The target is a carrier domain-containing protein from Pseudonocardiaceae, or possibly one domain of it: MSPTTDLAETTKIIVEIFRELLKREDIDHNSSLADLGATSLTAVRIRSRIRSRLGKSIELMDIMDNLRPRELAVVTAGAPEWQGKRR

The starting design is a 68-residue minibinder: PLPLFDADKLSDETIKRFGAAGADAAFLYYFRTNGSDELDDAVAAMSDEELEANYEEFKRRVLERLAQ

Structure prediction before any mutation:
């Protein structure tokens, strides 16, 4: 169920995040982080940007297991909302 | 001042286990085991350049400890 954020828009935003962080304009929805020289810091920064731009709480291993924007978007769309403050 | 990503929170045994070729993997392990809301907030507030510098310093410190 994803009535407020559709999968196409989520994918587009993740592609933009990848392009910004890796400084590559040729990244698309099928580009794999494994092919792009991404590091563990890249994964941390992606998680932070997904939190801020999409309001979603995903885990680092979700990124490590879903290296393409089209794959990560599915996981992100189903992820719980980021609360901003957790105990 | 203390570094944002503090390699000294990893034990000598952990550092030796990853080795010099595994400094990036050590960073992932560090973030997964020492992560906090405060660390996440700090990451969100810093520039890309500052984060990269702190990440490289983390790796440099891992290598330095292996050489000791």
């Amino acid at each position: 169920m994803s009535p407020t954020t559709d999968l196409a828009e989520t994918t587009k935003i993740i592609v933009e995040i990848f392009r910004e962080l890796l400084k590559r304009e040729d990244i698309d929805h099928n580009s794999s982080l494994a092919d792009l020289g991404a590091t563990s810091l890249t994964a941390v920064r992606i998680r932070s940007r997904i939190r801020s731009r999409l309001g979603k709480s995903i885990e680092l291993m979700d990124i490590m297991d879903n290296l393409r924007p089209r794959e990560l978007a599915v996981v992100t769309a189903g992820a719980p909302e980021w609360q901003g403050k957790r105990r | 001042p203390l570094p944002l990503f503090d390699a000294d929170k990893l034990s000598d045994e952990t550092i030796k286990r990853f080795g010099a070729a595994g400094a990036d993997a050590a960073f992932l392990y560090y973030f997964r085991t020492n992560g906090s809301d405060e660390l996440d907030d700090a990451v969100a507030a810093m520039s890309d350049e500052e984060l990269e510098a702190n990440y490289e310093e983390f790796k440099r410190r891992v290598l330095e400890r292996l050489a000791q």

The site is mostly helical. On the target, Thr39 and Ser40 offer polar groups, Leu41, Val44, Leu60 and Met61 supply a nonpolar surface, and Arg45, Arg47, Arg49 and Arg51 carry positive charge. The binder meets them mainly with helices 2, 3 and 4.

All structures and binding outcomes here are computed, and none is measured. Each step makes mutations in the current lead, the best binder design so far.

## Step 1: L28N+Y55R

Binder Leu28, in helix 2, rests against target Leu60, and binder Tyr55, in helix 4, against target Thr39 and Leu41. Is there any binding benefit from L28N+Y55R?

None. The pair is predicted to be a severe liability, and no reliable bound arrangement emerges. Putting polar or charged groups against the target's leucines probably costs hydrophobic packing, though either mutation could be responsible.

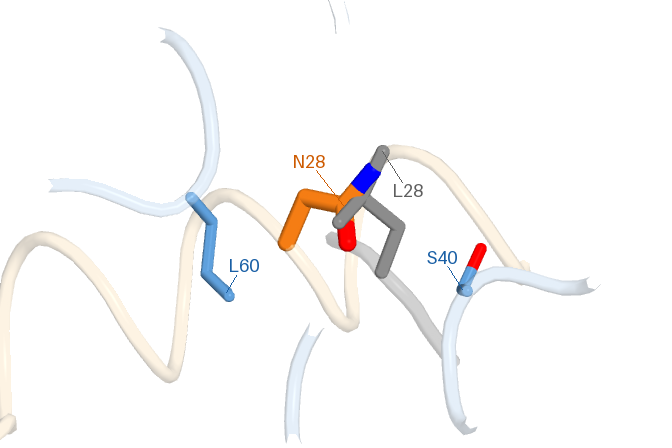
L28N with target Ser40 and Leu60, showing the old side chain in gray, the new one in orange and target residues in blue. Dashes in these pictures mark polar contacts in a single prediction; a bond that most other predictions lack is treated as absent in the text.

## Step 2: F27L+L28F

In binder helix 2, Phe27 touches target Ser40 and Leu41, while its neighbor Leu28 touches target Leu60. True or false: compared with the current lead, F27L+L28F changes binding very little.

False; predicted binding deteriorates. Binder Leu27 keeps only target Leu41, while binder Phe28 reaches target Ser40, Leu60, Met61 and Met64. Contacts shift elsewhere too, and binder Asp40 loses its salt bridge to target Arg51. Moving the ring may disturb how the binder sits.

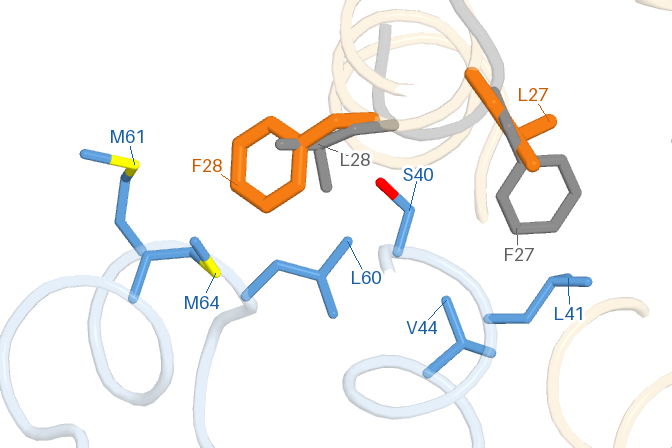
F27L+L28F with target Ser40, Leu41, Val44, Leu60, Met61 and Met64.

## Step 3: F27K+R32I

Binder Phe27 lies against target Ser40 and Leu41, and binder Arg32, further along helix 2, against target Met61. Does F27K+R32I reduce affinity for the target?

Yes, it sharply reduces predicted affinity. The binder can no longer be placed with confidence. A charged lysine is plausibly a poor substitute for a packed ring, but its effect cannot be separated from that of R32I.

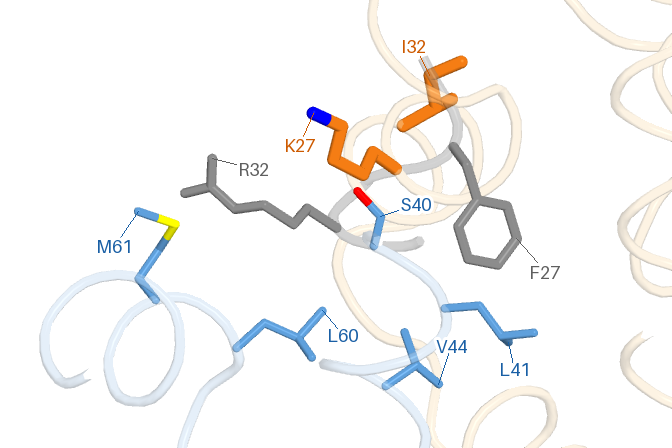
F27K+R32I laid onto the earlier design's pose, with target Ser40, Leu41, Val44, Leu60 and Met61.

## Step 4: D40E+Y55F

Binder Asp40, in helix 3, forms salt bridges with target Arg47 and Arg51, and binder Tyr55 contacts target Thr39 and Leu41. Is the D40E+Y55F variant predicted to improve on the current lead?

No, they are roughly equal, and the lead stays. Both new residues keep the old contacts, and binder Asp48 gains a salt bridge to target Lys23. Preserving the charge and the ring seems sufficient, with little need for the tyrosine hydroxyl.

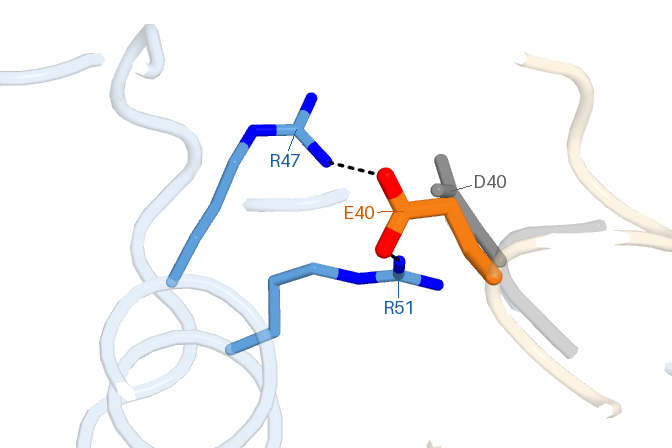
D40E with target Arg47 and Arg51.

## Step 5: L28I+E52D

Binder Leu28 touches target Leu60, and binder Glu52, in helix 4, pairs with target Arg45. Does L28I+E52D bring any binding benefit?

None; it is a predicted liability. Binder Asp52 keeps the salt bridge, but binder Ile28 touches target Ser40 instead of Leu60, and binder Asp24 loses contact with target Thr39. Isoleucine branches closer to the backbone and may fit less well, although the shorter acid could also contribute.

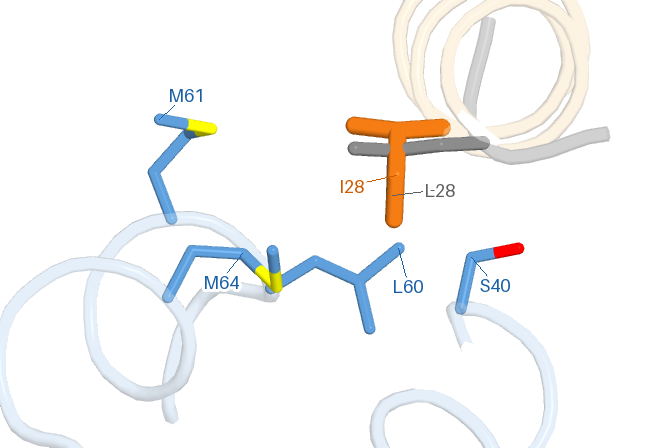
L28I with target Ser40, Leu60, Met61 and Met64.

## Step 6: L39E+D40E

In binder helix 3, Leu39 has no consistent target partner, while Asp40 pairs with target Arg47 and Arg51. True or false: L39E+D40E makes little difference to binding.

True, as computed, so the lead is unchanged. Binder Glu39 also finds no regular partner, and binder Glu40 holds both salt bridges. The target's flexible arginines appear to accommodate either length of acid.

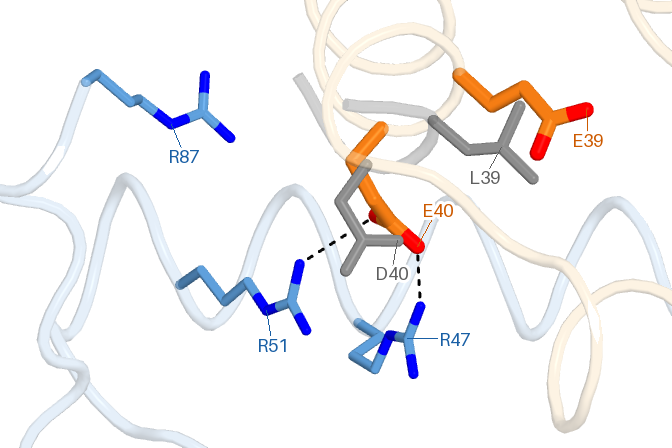
L39E+D40E with target Arg47, Arg51 and Arg87.

## Step 7: F5Y+D37E

Binder Phe5, in a loop, leans on target Leu41, and binder Asp37, in helix 3, only grazes target Trp82. Does F5Y+D37E lower affinity?

Yes, modelled affinity falls. Neither new residue keeps a lasting target contact. The added hydroxyl may make the ring less suited to the target's nonpolar Leu41, though the two mutations are not tested separately.

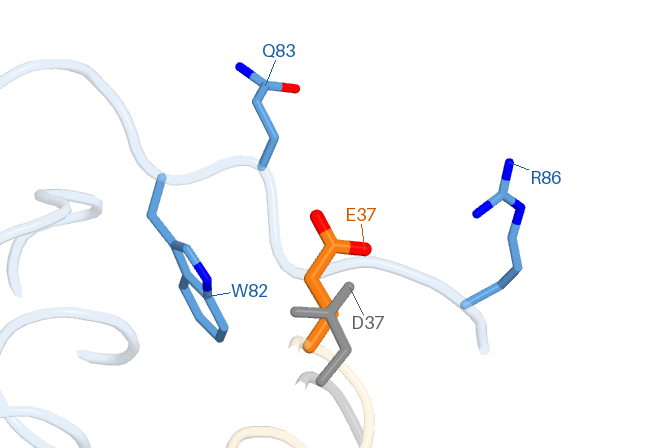
D37E with target Trp82, Gln83 and Arg86.

## Step 8: D40I+Y55F

Binder Asp40 bridges to target Arg47 and Arg51, and binder Tyr55 sits against target Thr39 and Leu41. Would you expect D40I+Y55F to improve on the current lead?

No, the prediction is a step backward. Binder Ile40 touches target Arg47, Ser48 and Arg51 but cannot form salt bridges, while binder Phe55 keeps the ring's contacts. Step 4 differs only in having glutamate at binder position 40, which points to the lost charge as the cause.

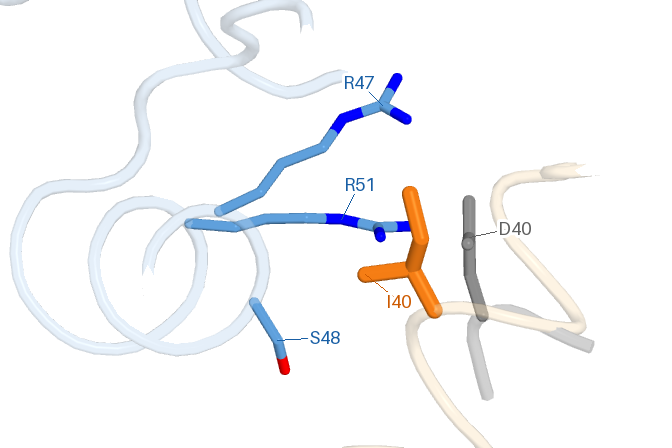
D40I with target Arg47, Ser48 and Arg51.

## Step 9: D40E+Y55P

The lead still uses Asp40 to engage target Arg47 and Arg51, and Tyr55 to cover target Thr39 and Leu41. Any binding benefit from D40E+Y55P?

None. It is computed to be a major liability, with no dependable placement on the target. Since D40E is tolerated in steps 4 and 6, proline is the likely cause: it removes the aromatic ring and can distort helix 4.

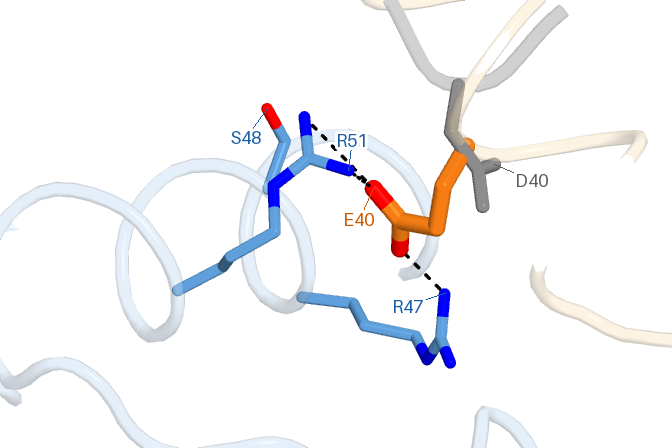
D40E with target Arg47, Ser48 and Arg51.

## Step 10: F31I+D48E

Binder Phe31, in helix 2, contacts target Val44 and Leu60. Binder Asp48, in helix 4, forms salt bridges with target Arg45 and Arg49. True or false: F31I+D48E leaves binding close to that of the current lead.

False; predicted binding improves, and both mutations are carried forward. Binder Ile31 keeps the same nonpolar partners. Binder Glu48 still lies against target Arg45, but its salt bridge is now to target Lys23. A more compact hydrophobic group, a longer acid or both may improve the fit.

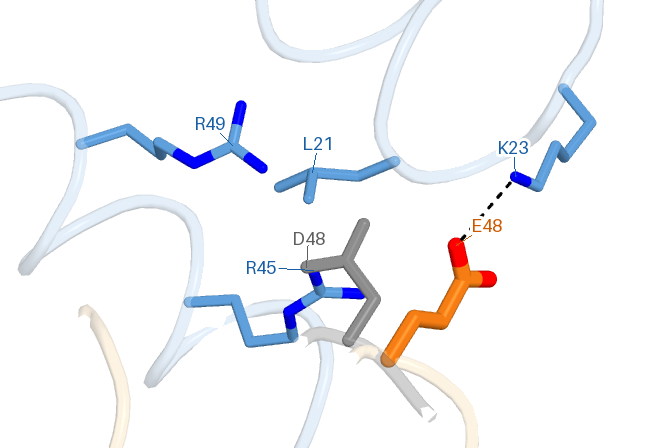
D48E with target Leu21, Lys23, Arg45 and Arg49.

## Step 11: L2P+D40L

In the new lead, loop residue Leu2 has no regular target contact, and Asp40 pairs with target Arg51. Does L2P+D40L reduce the binder's affinity?

Yes, a reduction is predicted. Binder Pro2 remains unengaged, binder Leu40 touches target Arg47, Ser48 and Arg51, and binder Asp24 loses its packing against target Ser40. As in step 8, nonpolar contact seems a poor exchange for a salt bridge, though proline may play a part.

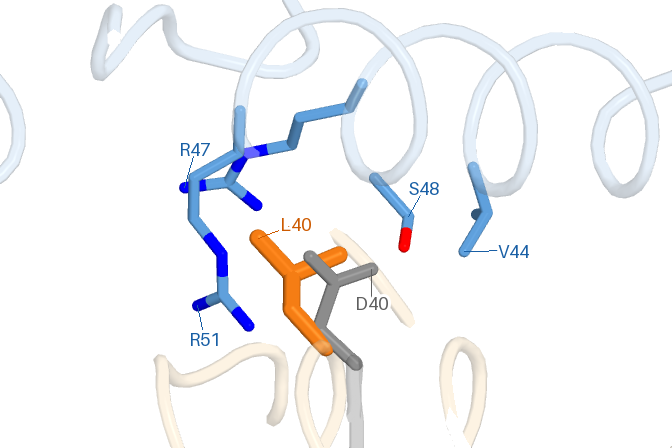
D40L with target Val44, Arg47, Ser48 and Arg51.

## Step 12: D24Y+R32M

Binder Asp24, in helix 2, makes hydrogen bonds with target Ser40, including to its backbone. Binder Arg32 touches target Met61. Is D24Y+R32M predicted to be an improvement on the current lead?

No, it is a large step backward, and no convincing complex results. Bulky tyrosine probably cannot reproduce the close hydrogen bonding of a small carboxylate. What R32M contributes is unresolved.

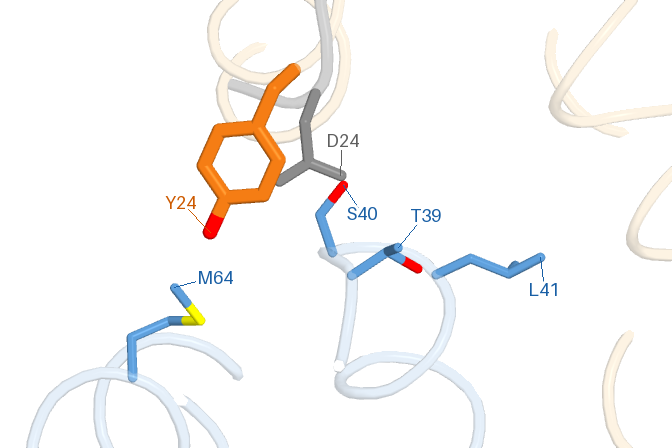
D24Y with target Thr39, Ser40, Leu41 and Met64.

## Step 13: D41E+L51V

Binder Asp41, in helix 3, has no persistent target contact, and binder Leu51, in helix 4, rests on target Arg45. Does binding benefit from D41E+L51V?

No benefit and no harm are predicted, so the lead stays. Binder Glu41 forms a salt bridge with target Lys85, and binder Val51 touches target Leu41 and Arg45. Binder Glu48 adds a backbone hydrogen bond to target Arg45, but binder Val43 loses target Val44. The gains and losses may cancel.

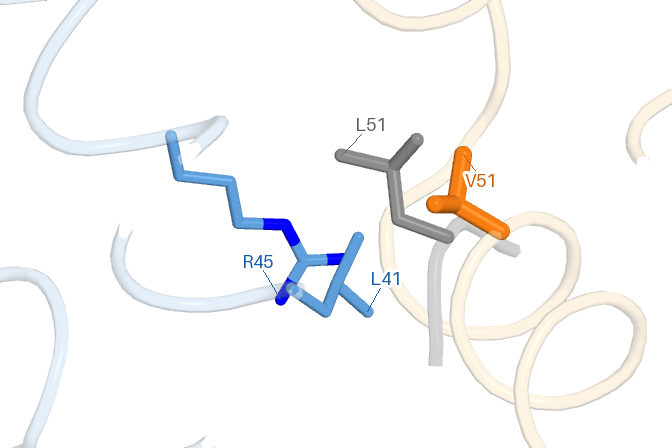
L51V with target Leu41 and Arg45.

## Step 14: D24L+F27L

Binder Asp24 hydrogen-bonds to target Ser40, and binder Phe27 covers target Ser40 and Leu41. True or false: D24L+F27L hardly changes binding.

False; modelled binding deteriorates greatly, and the binder's position becomes uncertain. A leucine side chain cannot make the aspartate's hydrogen bonds, which is a likely reason. F27L also appears in the weaker variant of step 2 and may add to the loss.

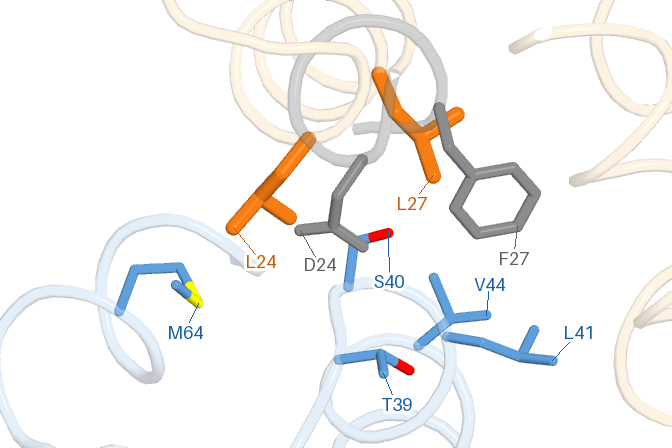
D24L+F27L with target Thr39, Ser40, Leu41, Val44 and Met64.

## Step 15: L28K+Y55S

Binder Leu28 meets target Leu60, and binder Tyr55 meets target Thr39 and Leu41. Does L28K+Y55S weaken affinity for the target?

Yes, expected affinity drops steeply. There is no trustworthy arrangement from which to read contacts. As in step 1, making both positions strongly polar probably strips away packing against the target's leucines.

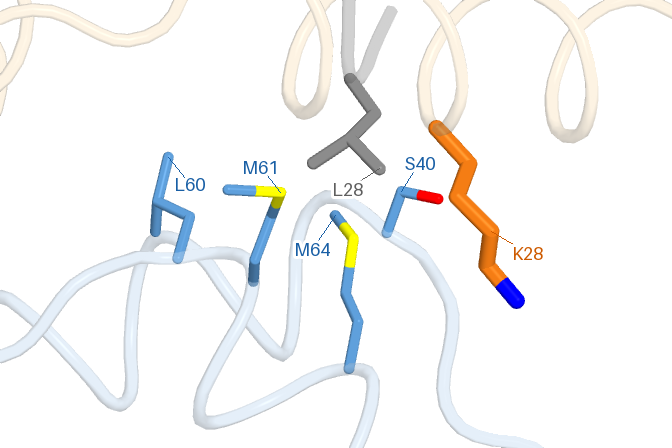
L28K with target Ser40, Leu60, Met61 and Met64.

## Step 16: D37W+D40I

In the current lead, Asp37 has no stable target partner, and Asp40 pairs with target Arg51. Would the D37W+D40I variant be an improvement?

No, it is a predicted setback. Binder Trp37 spreads over target Arg47, Arg51, Ser57 and Trp82, while binder Ile40 touches only target Ser48. The added surface apparently fails to make up for removing acids near the target's arginines.

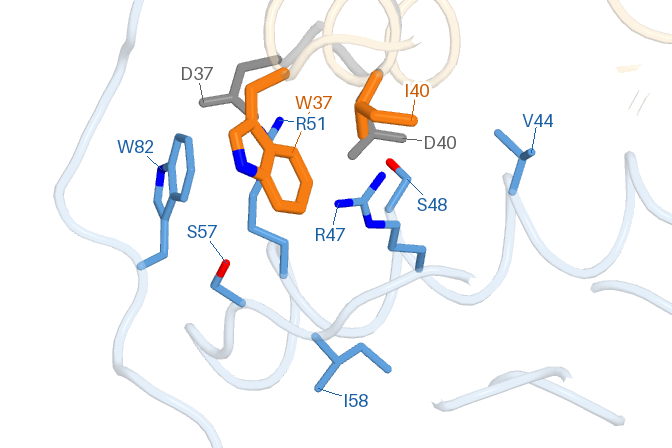
D37W+D40I with target residues including Arg47, Ser48, Arg51, Ser57 and Trp82.

## Step 17: F27W+E52Q

Binder Phe27 lies against target Ser40 and Leu41, and binder Glu52 now just brushes target Leu41. Is there any binding benefit from F27W+E52Q?

None; the predicted penalty is large. Binder Trp27 adds contact with target Val44, and binder Gln52 stays peripheral. However, binder Asp24 loses its packing and backbone-involving hydrogen bonds with target Ser40. The larger ring may push that polar contact out of alignment.

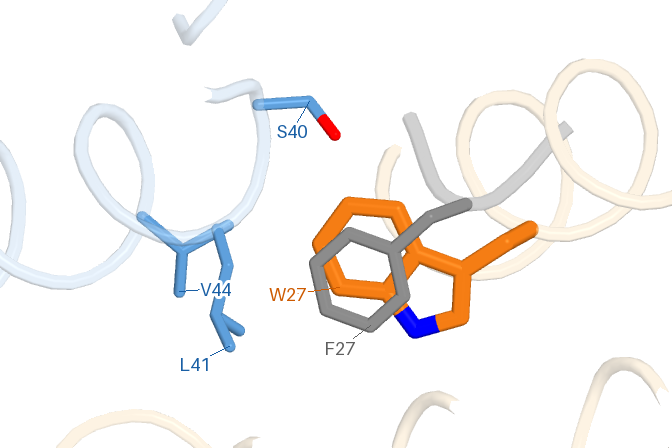
F27W with target Ser40, Leu41 and Val44.

## Step 18: D41E+E52V

Binder Asp41 lacks a regular target partner, and binder Glu52 only skims target Leu41. True or false: compared with the current lead, D41E+E52V changes binding very little.

False; computed binding improves, and both mutations are kept. Binder Glu41 lies against target Lys85 and forms a salt bridge with it, while binder Val52 remains marginal. The longer acid may help, but the same bridge brings no net gain in step 13, so contacts alone do not explain the improvement.

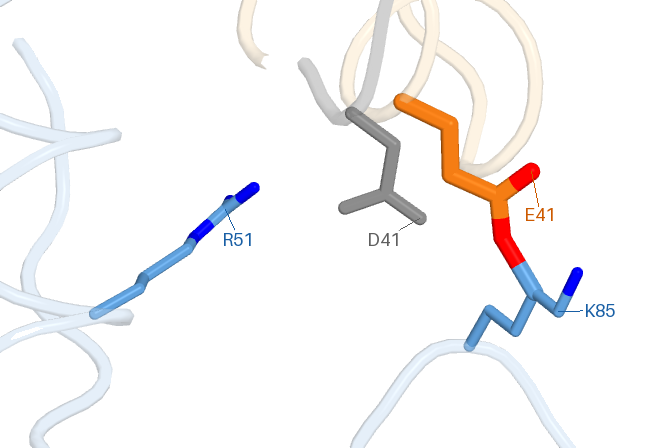
D41E with target Arg51 and Lys85.

## What this target wants

The best design overall carries F31I+D41E+D48E+E52V. It is predicted to bind far better than the starting design, with a confidently modelled interface.

Its sequence is: PLPLFDADKLSDETIKRFGAAGADAAFLYYIRTNGSDELDEAVAAMSEEELVANYEEFKRRVLERLAQ

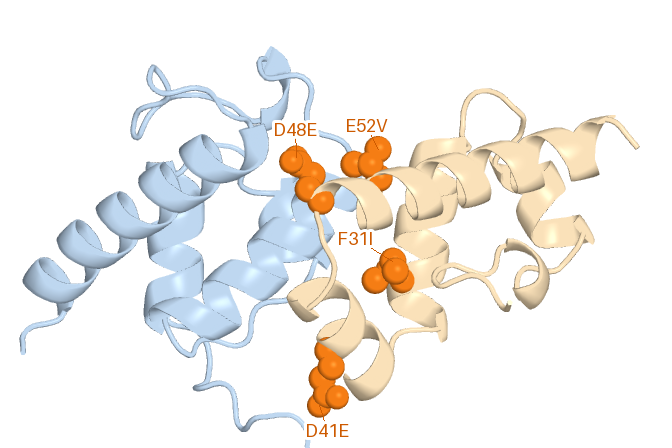
The whole final complex, with the target in pale blue, the binder in pale orange and side chains that differ from the start as orange spheres.

The predictions favor a small hydrogen-bonding acid, binder Asp24, at target Ser40, with closely fitted hydrophobic groups nearby. Binder Phe5, Phe27 and an aromatic ring at position 55 cover target Leu41. Binder Leu28 meets target Leu60 and Met64, and binder Ile31 meets target Val44 and Leu60.

Around that core, they favor acids that reach the target's positive charges: aspartate or glutamate at binder position 40 for target Arg47 and Arg51, binder Glu48 for target Lys23 and Arg45, and possibly binder Glu41 for target Lys85.

Because the mutations come in pairs, these individual preferences are inferences. On the binder, the predictions argue against replacing Asp24, resizing or charging Phe27, reshaping Leu28, making positions 28 and 55 strongly polar, placing proline at 55, or trading the acid at 40 for a hydrophobic side chain, even one that touches more of the target.